Point mutations in a minibinder against an Activator of Hsp90 ATPase homologue domain

The target is the Activator of Hsp90 ATPase homologue 1/2-like C-terminal domain-containing protein from Actinomycetes.

Target sequence: MTGSIEQGASRIQGSTHILHFLVRLPRPMESVWPAISTPEGLAGWFTAVDVLEPRLGGAVTLRELGSGQVTAWDVDRVAEYTVEGGGRIRFHLERDGVEGSALRFTHEFQGEQESEERWRTRFERLIEYLEGSNKPA

Starting binder sequence: MDVFENLEEAYEYLREEYREFLEENPGLSQQEARRRFYDEQEELAKEAIEEGKESGEITSKDEEFELDWIWLDGYFEAVQEIEEEEAQ

A model of the two together, with the target as the first chain:
Amino acid sequence: MTGSIEQGASRIQGSTHILHFLVRLPRPMESVWPAISTPEGLAGWFTAVDVLEPRLGGAVTLRELGSGQVTAWDVDRVAEYTVEGGGRIRFHLERDGVEGSALRFTHEFQGEQESEERWRTRFERLIEYLEGSNKPA
Amino acid sequence: MDVFENLEEAYEYLREEYREFLEENPGLSQQEARRRFYDEQEELAKEAIEEGKESGEITSKDEEFELDWIWLDGYFEAVQEIEEEEAQ
């Protein structure tokens, strides 16, 4: 099964934008989790990470988005990063059948600094990253 | 439970439900409380959406998709608010 990107809803409430994506991945949640929860994983497809303390309230610095705190942390399920300038970025994994997972993504931000097109490109890179990182030795 | 029409409605309802959940389940770690509350609320939200589809109130995949996200975003806002209150 090949990963696929489904576009969600885009909402605007005042100056706040909310982008949603559903990404279906041919890997179980536990296999995907490192890609959204570690500096090495995030740097492989999304952004370089200068600081990540893997716990609720931990410090996080996403190099091109800003610094802030981990605002949700549930191993194998949820990683949420709330950073100054970059907004709130949530990766939420759910089981999708026997061998897959669904990544429910939310990005809440101010202004017009992000777009559906940019996130679609990042998720295409995530799918490629996961294909390359799970090669058996 | 009813399908939430917007984020504010979901947030207001779910934060009161989470507060009650914590009172009824003392001693859980934050991670376990979130995990159990999520599982309960997901089941209720999915049931509400299915009922709306059966009644004809929900007629498209795009509508179903948005409603599913409204409760999810409301859930995360609600649990964070209550946990911040508990930490004060």
């Amino acid at each position: 099964m090949t990963g696929s990107i489904e576009q969600g809803a885009s909402r605007i409430q005042g100056s706040t934008h909310i982008l949603h994506f559903l990404v279906r991945l041919p890997r179980p949640m536990e296999s995907v989790w490192p890609a959204i929860s570690t500096p090495e994983g995030l740097a492989g497809w999304f952004t370089a990470v200068d600081v990540l303390e893997p716990r609720l309230g931990g410090a996080v610095t996403l190099r091109e988005l800003g610094s802030g705190q981990v605002t949700a942390w549930d191993v194998d399920r949820v990683a949420e990063y709330t950073v100054e300038g970059g907004g709130r970025i949530r990766f939420h994994l759910e089981r999708d059948g026997v061998e897959g997972s669904a990544l429910r993504f939310t990005h809440e931000f101010q202004g017009e600094q992000e777009s559906e097109e940019r996130w679609r490109t990042r998720f295409e890179r995530l799918i490629e990253y996961l294909e390359g990182s799970n090669k058996p030795a | 439970m009813d399908v939430f029409e917007n984020l504010e409605e979901a947030y207001e309802y779910l934060r009161e439900e989470y507060r009650e959940f914590l009172e009824e389940n003392p001693g859980l770690s934050q991670q376990e409380a979130r995990r159990r509350f999520y599982d309960e609320q997901e089941e209720l939200a999915k049931e509400a959406i299915e009922e709306g589809k059966e009644s004809g109130e929900i007629t498209s995949k795009d509508e179903e998709f948005e409603l599913d996200w409204i409760w999810l975003d409301g859930y995360f806002e609600a649990v964070q608010e209550i946990e911040e209150e508990e930490a004060q």

All structures and binding effects described here are computed predictions, not experimental measurements.

The starting binder is the first baseline. R35V removes an arginine in its second helix that forms a salt bridge with target Asp74 and lies against target Arg77. The predicted outcome is a large loss of binding. The variant cannot be placed reliably on the target, so its contacts are unknown. Valine cannot pair with Asp74 and is a poorer helix former, and either could contribute. The baseline keeps Arg35.

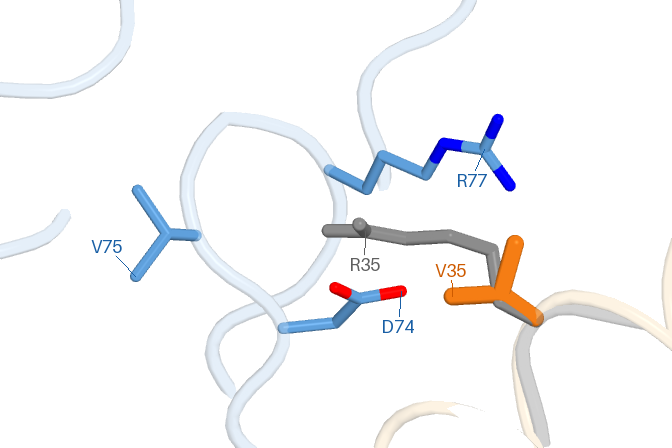
R35V overlaid on the baseline pose, with the old side chain in gray, the new one in orange and target Asp74, Val75 and Arg77 in blue. In every panel, a dashed line is a polar contact in that particular model; only those that persist from model to model count as bonds in the text.

Q80R replaces a glutamine in the binder's third helix that hydrogen-bonds to target Glu80 and Arg88. This design is predicted to roughly match the baseline and is not retained. The arginine forms a salt bridge with Glu80 but rests against the like-charged Arg88, which loses its salt bridge to binder Glu77. These effects may cancel.

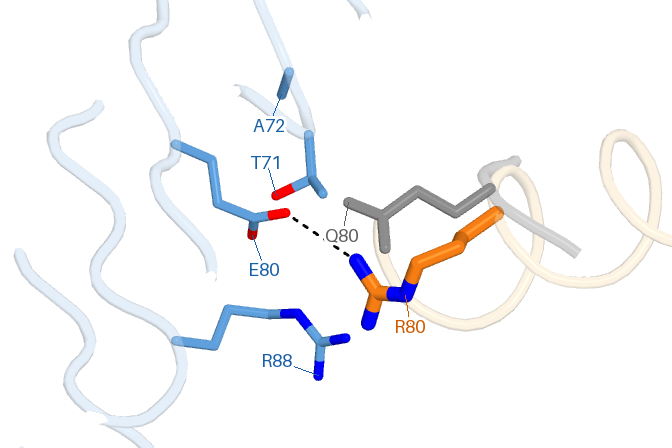
Q80R with target Thr71, Ala72, Glu80 and Arg88.

E8T alters a glutamate in the first helix that has no persistent contact with the target. For this variant, the modelled affinity holds steady, and the baseline is unchanged. Threonine makes no lasting contact either, which probably explains the indifference.

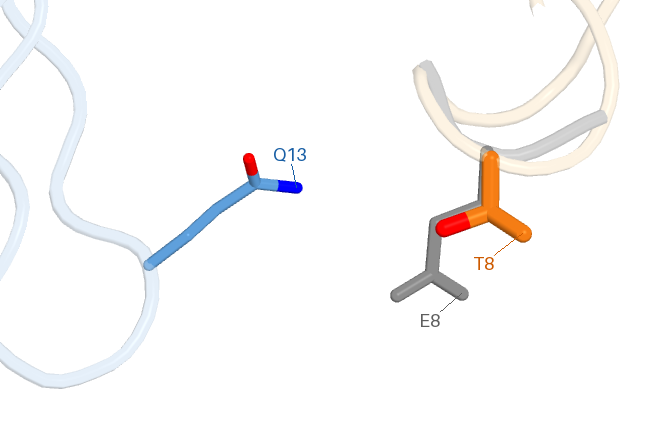
E8T with target Gln13.

G52A adds a methyl group in the second helix, where the glycine does not engage the target. Predicted binding holds, and the mutation is set aside. Alanine also stays clear of the target. Elsewhere, binder Glu66 gains a salt bridge to target Arg11, while binder Gln80 loses its hydrogen bond to target Glu80. Any helix stabilization from alanine brings no evident benefit.

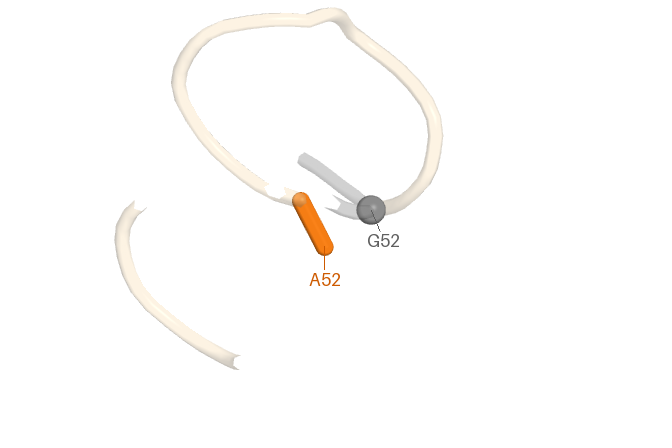
G52A, with no target residue near enough to be shown.

D68N neutralizes an aspartate in the third helix that forms a salt bridge with target Arg104. With it in place, the target is predicted to be engaged better than by the baseline, and this design becomes the new baseline. Asn68 lies against Arg104 without the charge pair. Binder Arg34, Tyr38 and Phe76 gain contacts with target Leu56, Arg77 and Ala72, respectively, although Tyr38 loses its hydrogen bond to target Glu94 and binder Arg35 no longer leans on Arg77. The gain may reflect better seating of both helices, since the local change alone does not explain it.

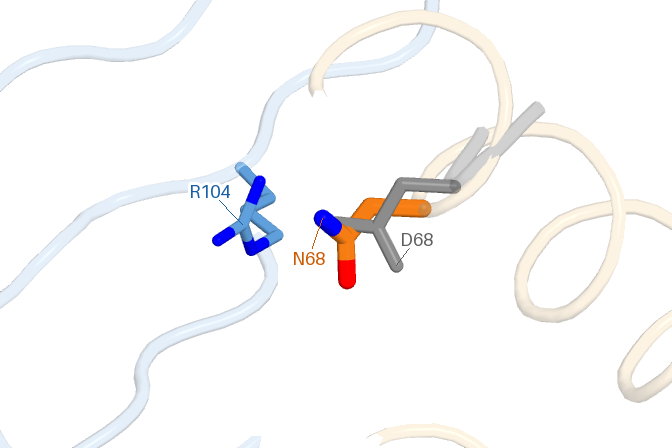
D68N with target Arg104.

Q30E puts a charge on a second-helix residue that rests against target Leu56. The computed outcome is a loss of binding, so Gln30 stays. Glutamate still touches Leu56, and the contacts show no clear cause. One possibility is the cost of partly shielding a carboxylate from water beside a nonpolar side chain.

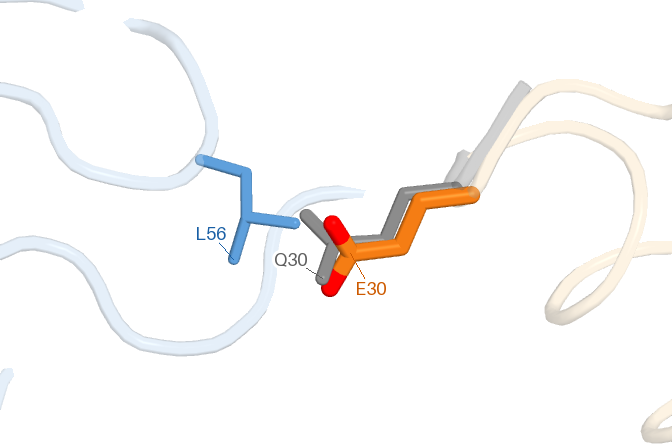
Q30E with target Leu56.

Q80R is next made in the D68N background, where binder Gln80 hydrogen-bonds to target Glu80, Arg88 and the backbone of Thr71. The design is predicted to outperform the baseline, and the mutation is carried forward. Arg80 again pairs with Glu80 and lies along Arg88, while binder Glu77 is no longer close to the like-charged target Glu108. The arginine's contacts are those of the earlier Q80R design, so they do not explain the different result. Its benefit may depend on how the binder sits once Asn68 is present.

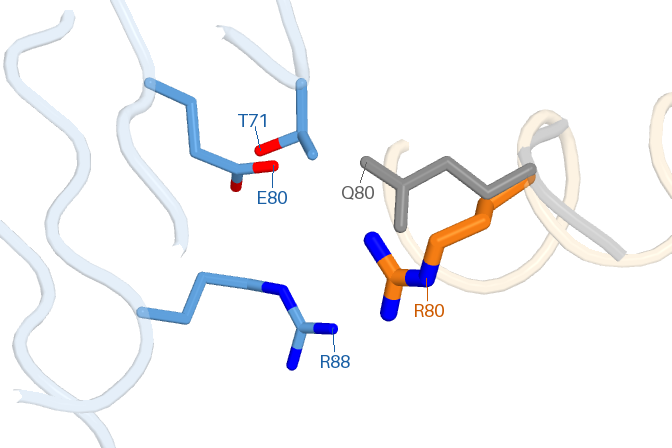
Q80R in the D68N background, with target Thr71, Glu80 and Arg88.

L72F enlarges a third-helix leucine that nestles against target His92 and Arg104. For this variant, predicted affinity declines sharply, and Leu72 is kept. Phenylalanine touches His92 but not Arg104, and the binder shifts on the target. Its second helix loses the contacts of Gln30, Gln31 and Lys46 with target Leu56, Trp73 and Glu94, respectively. The ring is probably too bulky for this site and displaces the surrounding interface.

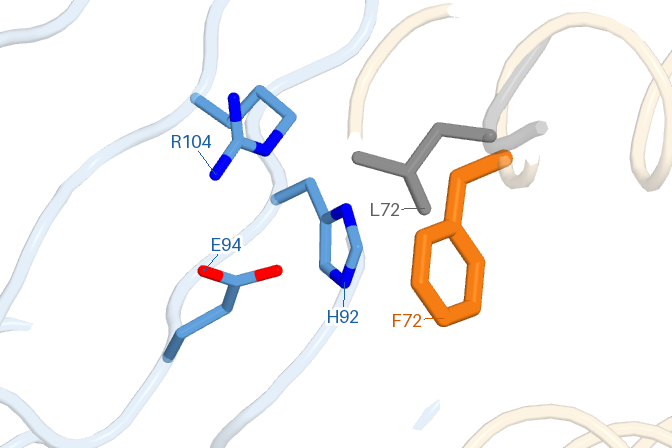
L72F with target His92, Glu94 and Arg104.

F76K substitutes lysine for a third-helix ring that sits among target Ala72, Val78, Arg90 and His92. Modelled binding worsens greatly, and the mutation is discarded. No dependable binding arrangement emerges. Lysine would likely give up much of the nonpolar packing while bringing a positive charge close to Arg90.

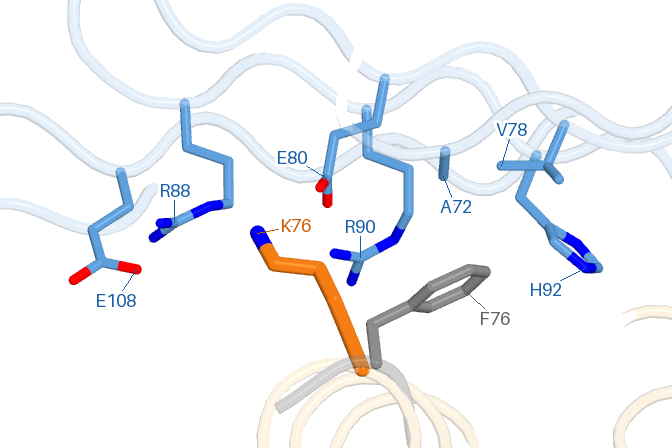
F76K overlaid on the baseline pose, with target residues including Ala72, Val78, Arg90 and His92.

W69F reduces the size of a third-helix aromatic residue that contacts target Arg11 and His20. With this mutation, the binder is expected to engage the target better than the baseline does, and W69F joins D68N and Q80R. Phe69 gives up Arg11, keeps His20 and also meets target Phe21, Arg104 and Phe105. Nearby, binder Phe65 gains contact with target Ala9. The smaller ring appears to settle more closely onto the target's strands.

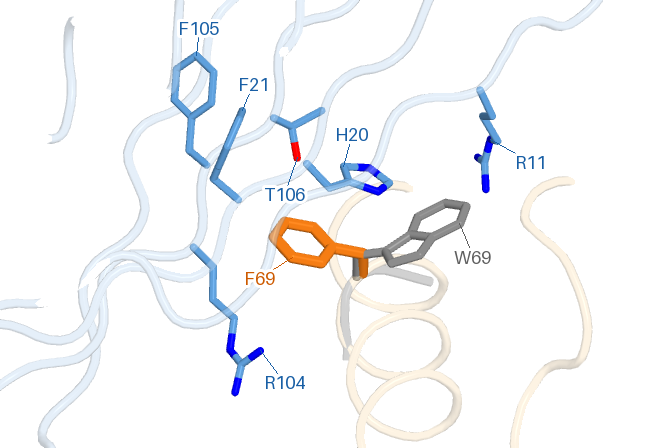
W69F with target Arg11, His20, Phe21, Arg104, Phe105 and Thr106.

F76L places an aliphatic side chain where the binder's phenylalanine covers target Ala72, Val78, Arg90 and His92. The predicted outcome is a loss of binding, and Phe76 remains. Leucine keeps the other partners but misses His92. In the second helix, Arg35 gains contacts, while those with target Leu56 and Trp73 are lost. Together with the lysine result, this suggests that nonpolar character helps here but that the ring's reach also matters.

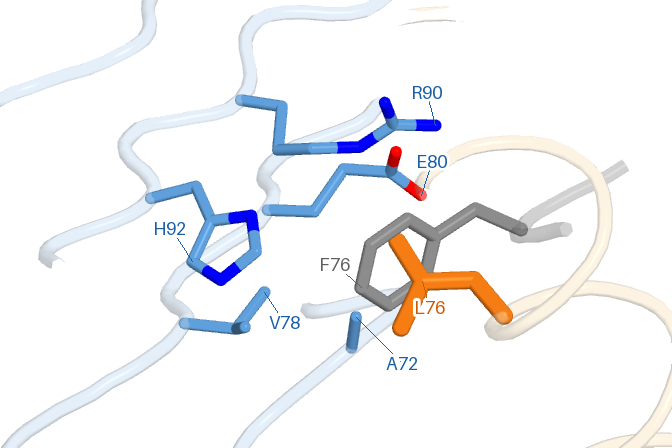
F76L with target Ala72, Val78, Glu80, Arg90 and His92.

F65L changes a third-helix phenylalanine that spreads over target Gln7, Gly8, Ala9, His20, Phe21 and Leu22. In the prediction, this design is about level with the baseline, which stays as it is. Leucine touches only Gly8 and Leu22, and binder Lys61 and Asp62 lose their hydrogen bonds to Gln7. The ring's broad footprint apparently contributes less than its extent would suggest.

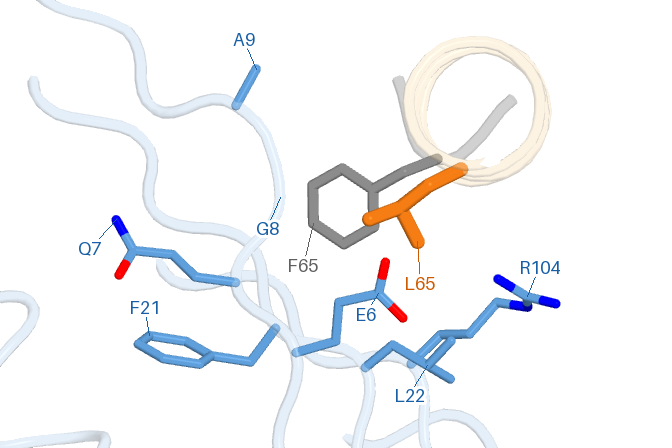
F65L with target residues including Gln7, Gly8, Ala9, Phe21 and Leu22.

F65M replaces the same ring, on the same target strands, with a flexible, unbranched side chain. For this variant, computed affinity is essentially unchanged, and the mutation is not adopted. Methionine likewise contacts target Gly8 and Leu22, and the hydrogen bonds to target Gln7 again disappear. Modest nonpolar contact around Leu22 may be sufficient.

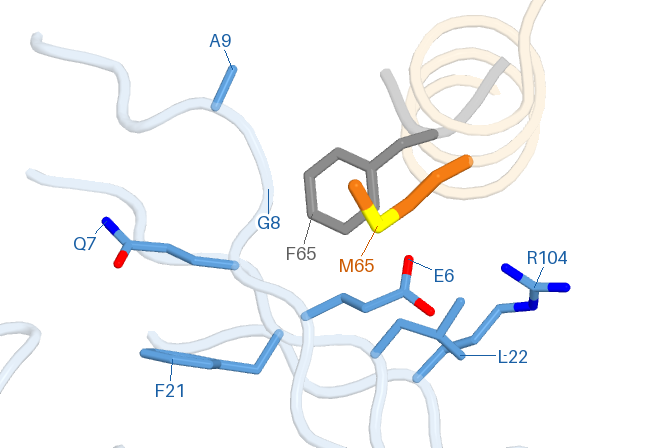
F65M with target residues including Gln7, Gly8, Ala9, Phe21 and Leu22.

K46T shortens a second-helix lysine that pairs with target Glu94 but also lies near the positive target Arg104. Predicted binding holds, and the baseline retains Lys46. Threonine has no stable target contact, and binder Glu42 is no longer close to Glu94. Losing one attraction may be balanced by relief of these repulsions.

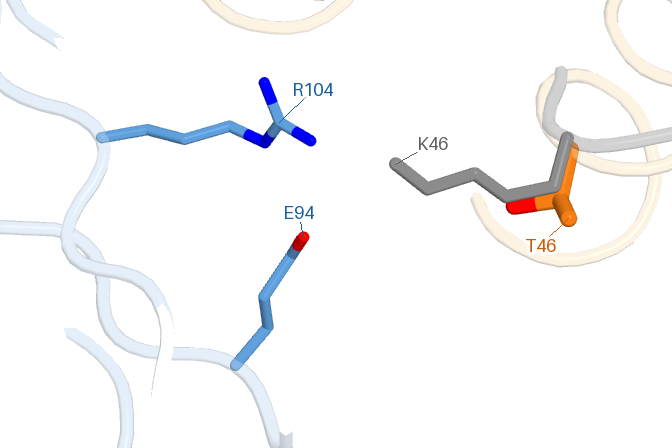
K46T with target Glu94 and Arg104.

F65W enlarges the binder ring that lies across target Gln7 to Ala9 and His20 to Leu22. With it in place, modelled engagement of the target is far worse than for the baseline, and the design is dropped. Tryptophan keeps most of the packing and adds a hydrogen bond to target Glu6, while binder Lys61 comes near the like-charged target Arg24. The hydrogen bonds to Gln7 are lost, but leucine and methionine lose them without penalty. Excess bulk is a more plausible cause, although the contacts do not establish it.

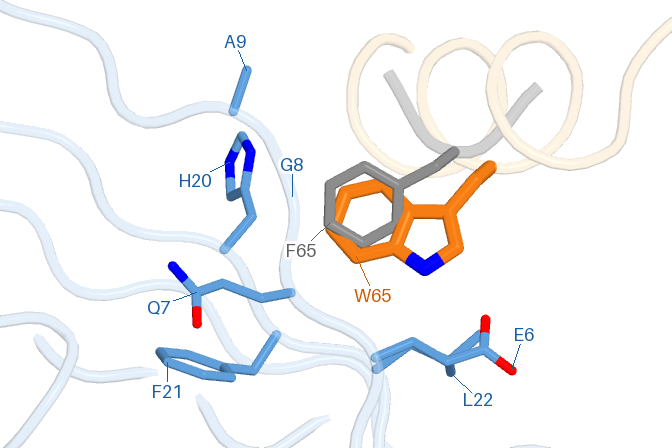
F65W with target Glu6, Gln7, Gly8, Ala9, His20, Phe21 and Leu22.

E83N removes a charge near the end of the third helix, where the glutamate has no consistent target partner. The predicted outcome is no real change in binding, and the baseline stands. Asparagine also finds no partner, suggesting that this position lies outside the working interface.

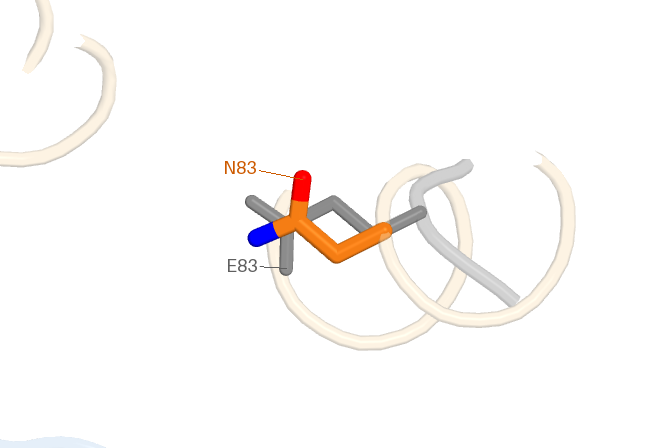
E83N, with no target residue near enough to be shown.

Q41E adds a negative charge at a second-helix glutamine that makes no sustained target contact. The design is computed to bind about as well as the baseline and is not taken forward. Glutamate gains no contacts. Unlike the same exchange at binder position 30, this one probably leaves the charge free in solvent.

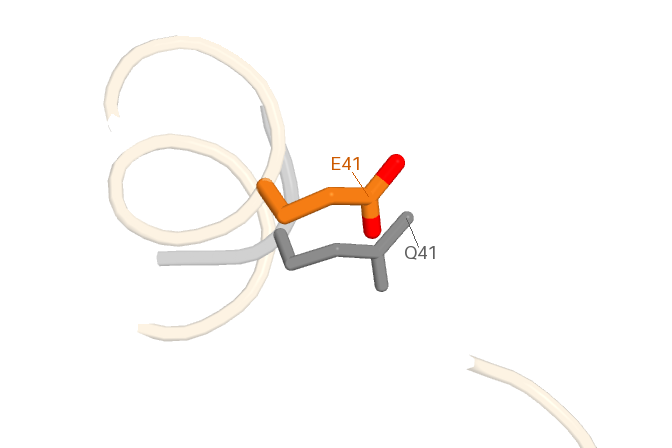
Q41E, with no target residue near enough to be shown.

Y38Q replaces a second-helix tyrosine that lies against target Arg77 and His92 and hydrogen-bonds to the latter. For this variant, expected affinity holds steady, and Tyr38 is kept. Glutamine preserves the hydrogen bond without the ring's packing. Binder Glu42 gains a salt bridge to Arg77 as binder Arg35 loses its bridge to target Asp74, perhaps an even trade. Loss of that bridge may therefore be only part of the explanation for R35V.

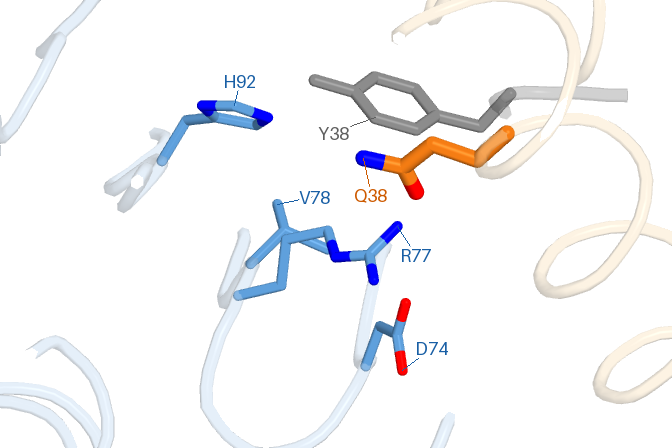
Y38Q with target Asp74, Arg77, Val78 and His92.

F65V puts a small, branched side chain in place of the ring spanning target Gln7 to Ala9 and His20 to Leu22. Modelled binding holds, leaving the baseline unchanged. Valine touches Gln7 and Leu22, while the hydrogen bonds to Gln7 and the contact of binder Tyr38 with target Arg77 are lost. Position 65 seems to tolerate smaller nonpolar residues much more readily than a larger one.

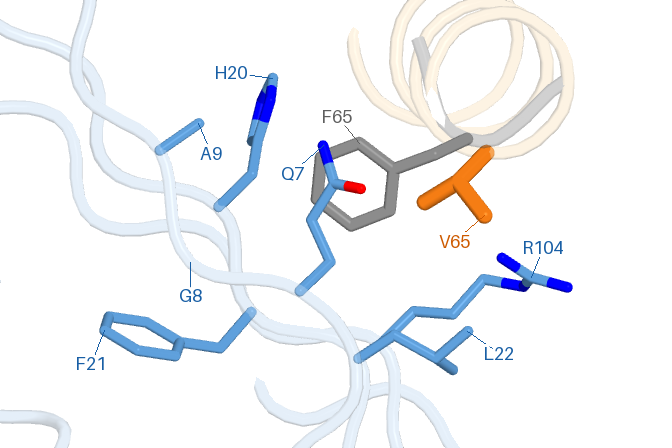
F65V with target residues including Gln7, Gly8, Ala9, His20, Phe21 and Leu22.

The best design overall carries D68N, W69F and Q80R. It is predicted to bind far better than the starting binder, and its interface is modelled with confidence.

Final binder sequence: MDVFENLEEAYEYLREEYREFLEENPGLSQQEARRRFYDEQEELAKEAIEEGKESGEITSKDEEFELNFIWLDGYFEAVREIEEEEAQ

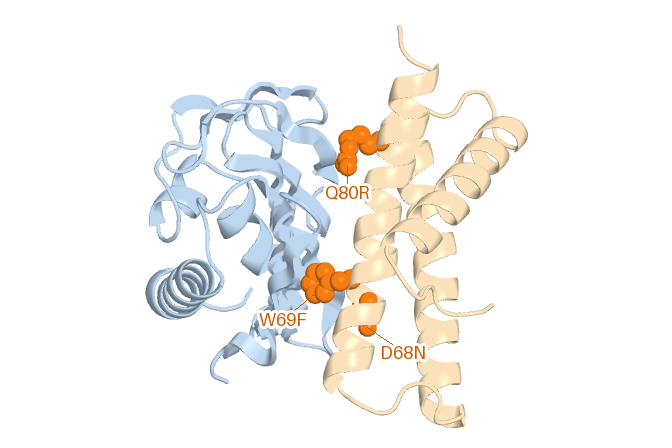
The final complex, with the target in pale blue, the binder in pale orange and the side chains changed by D68N, W69F and Q80R as orange spheres.

Against this target, the predictions favor a helix that lays nonpolar side chains of well-matched size across the strands bearing target His20, His92 and Arg104. On the binder, this means phenylalanine rather than tryptophan at 69, leucine rather than phenylalanine at 72, and phenylalanine rather than leucine or especially lysine at 76. Position 65 accepts phenylalanine, leucine, methionine or valine, but tryptophan is strongly disfavored.

Around this core, the predictions favor neutral asparagine at binder position 68 beside target Arg104 and, with that in place, arginine at 80 opposite target Glu80. In the second helix, they favor keeping arginine rather than valine at 35, near target Asp74, and avoiding a negative charge at 30, against target Leu56. The mutations examined at binder positions 8, 38, 41, 46, 52 and 83 make little predicted difference.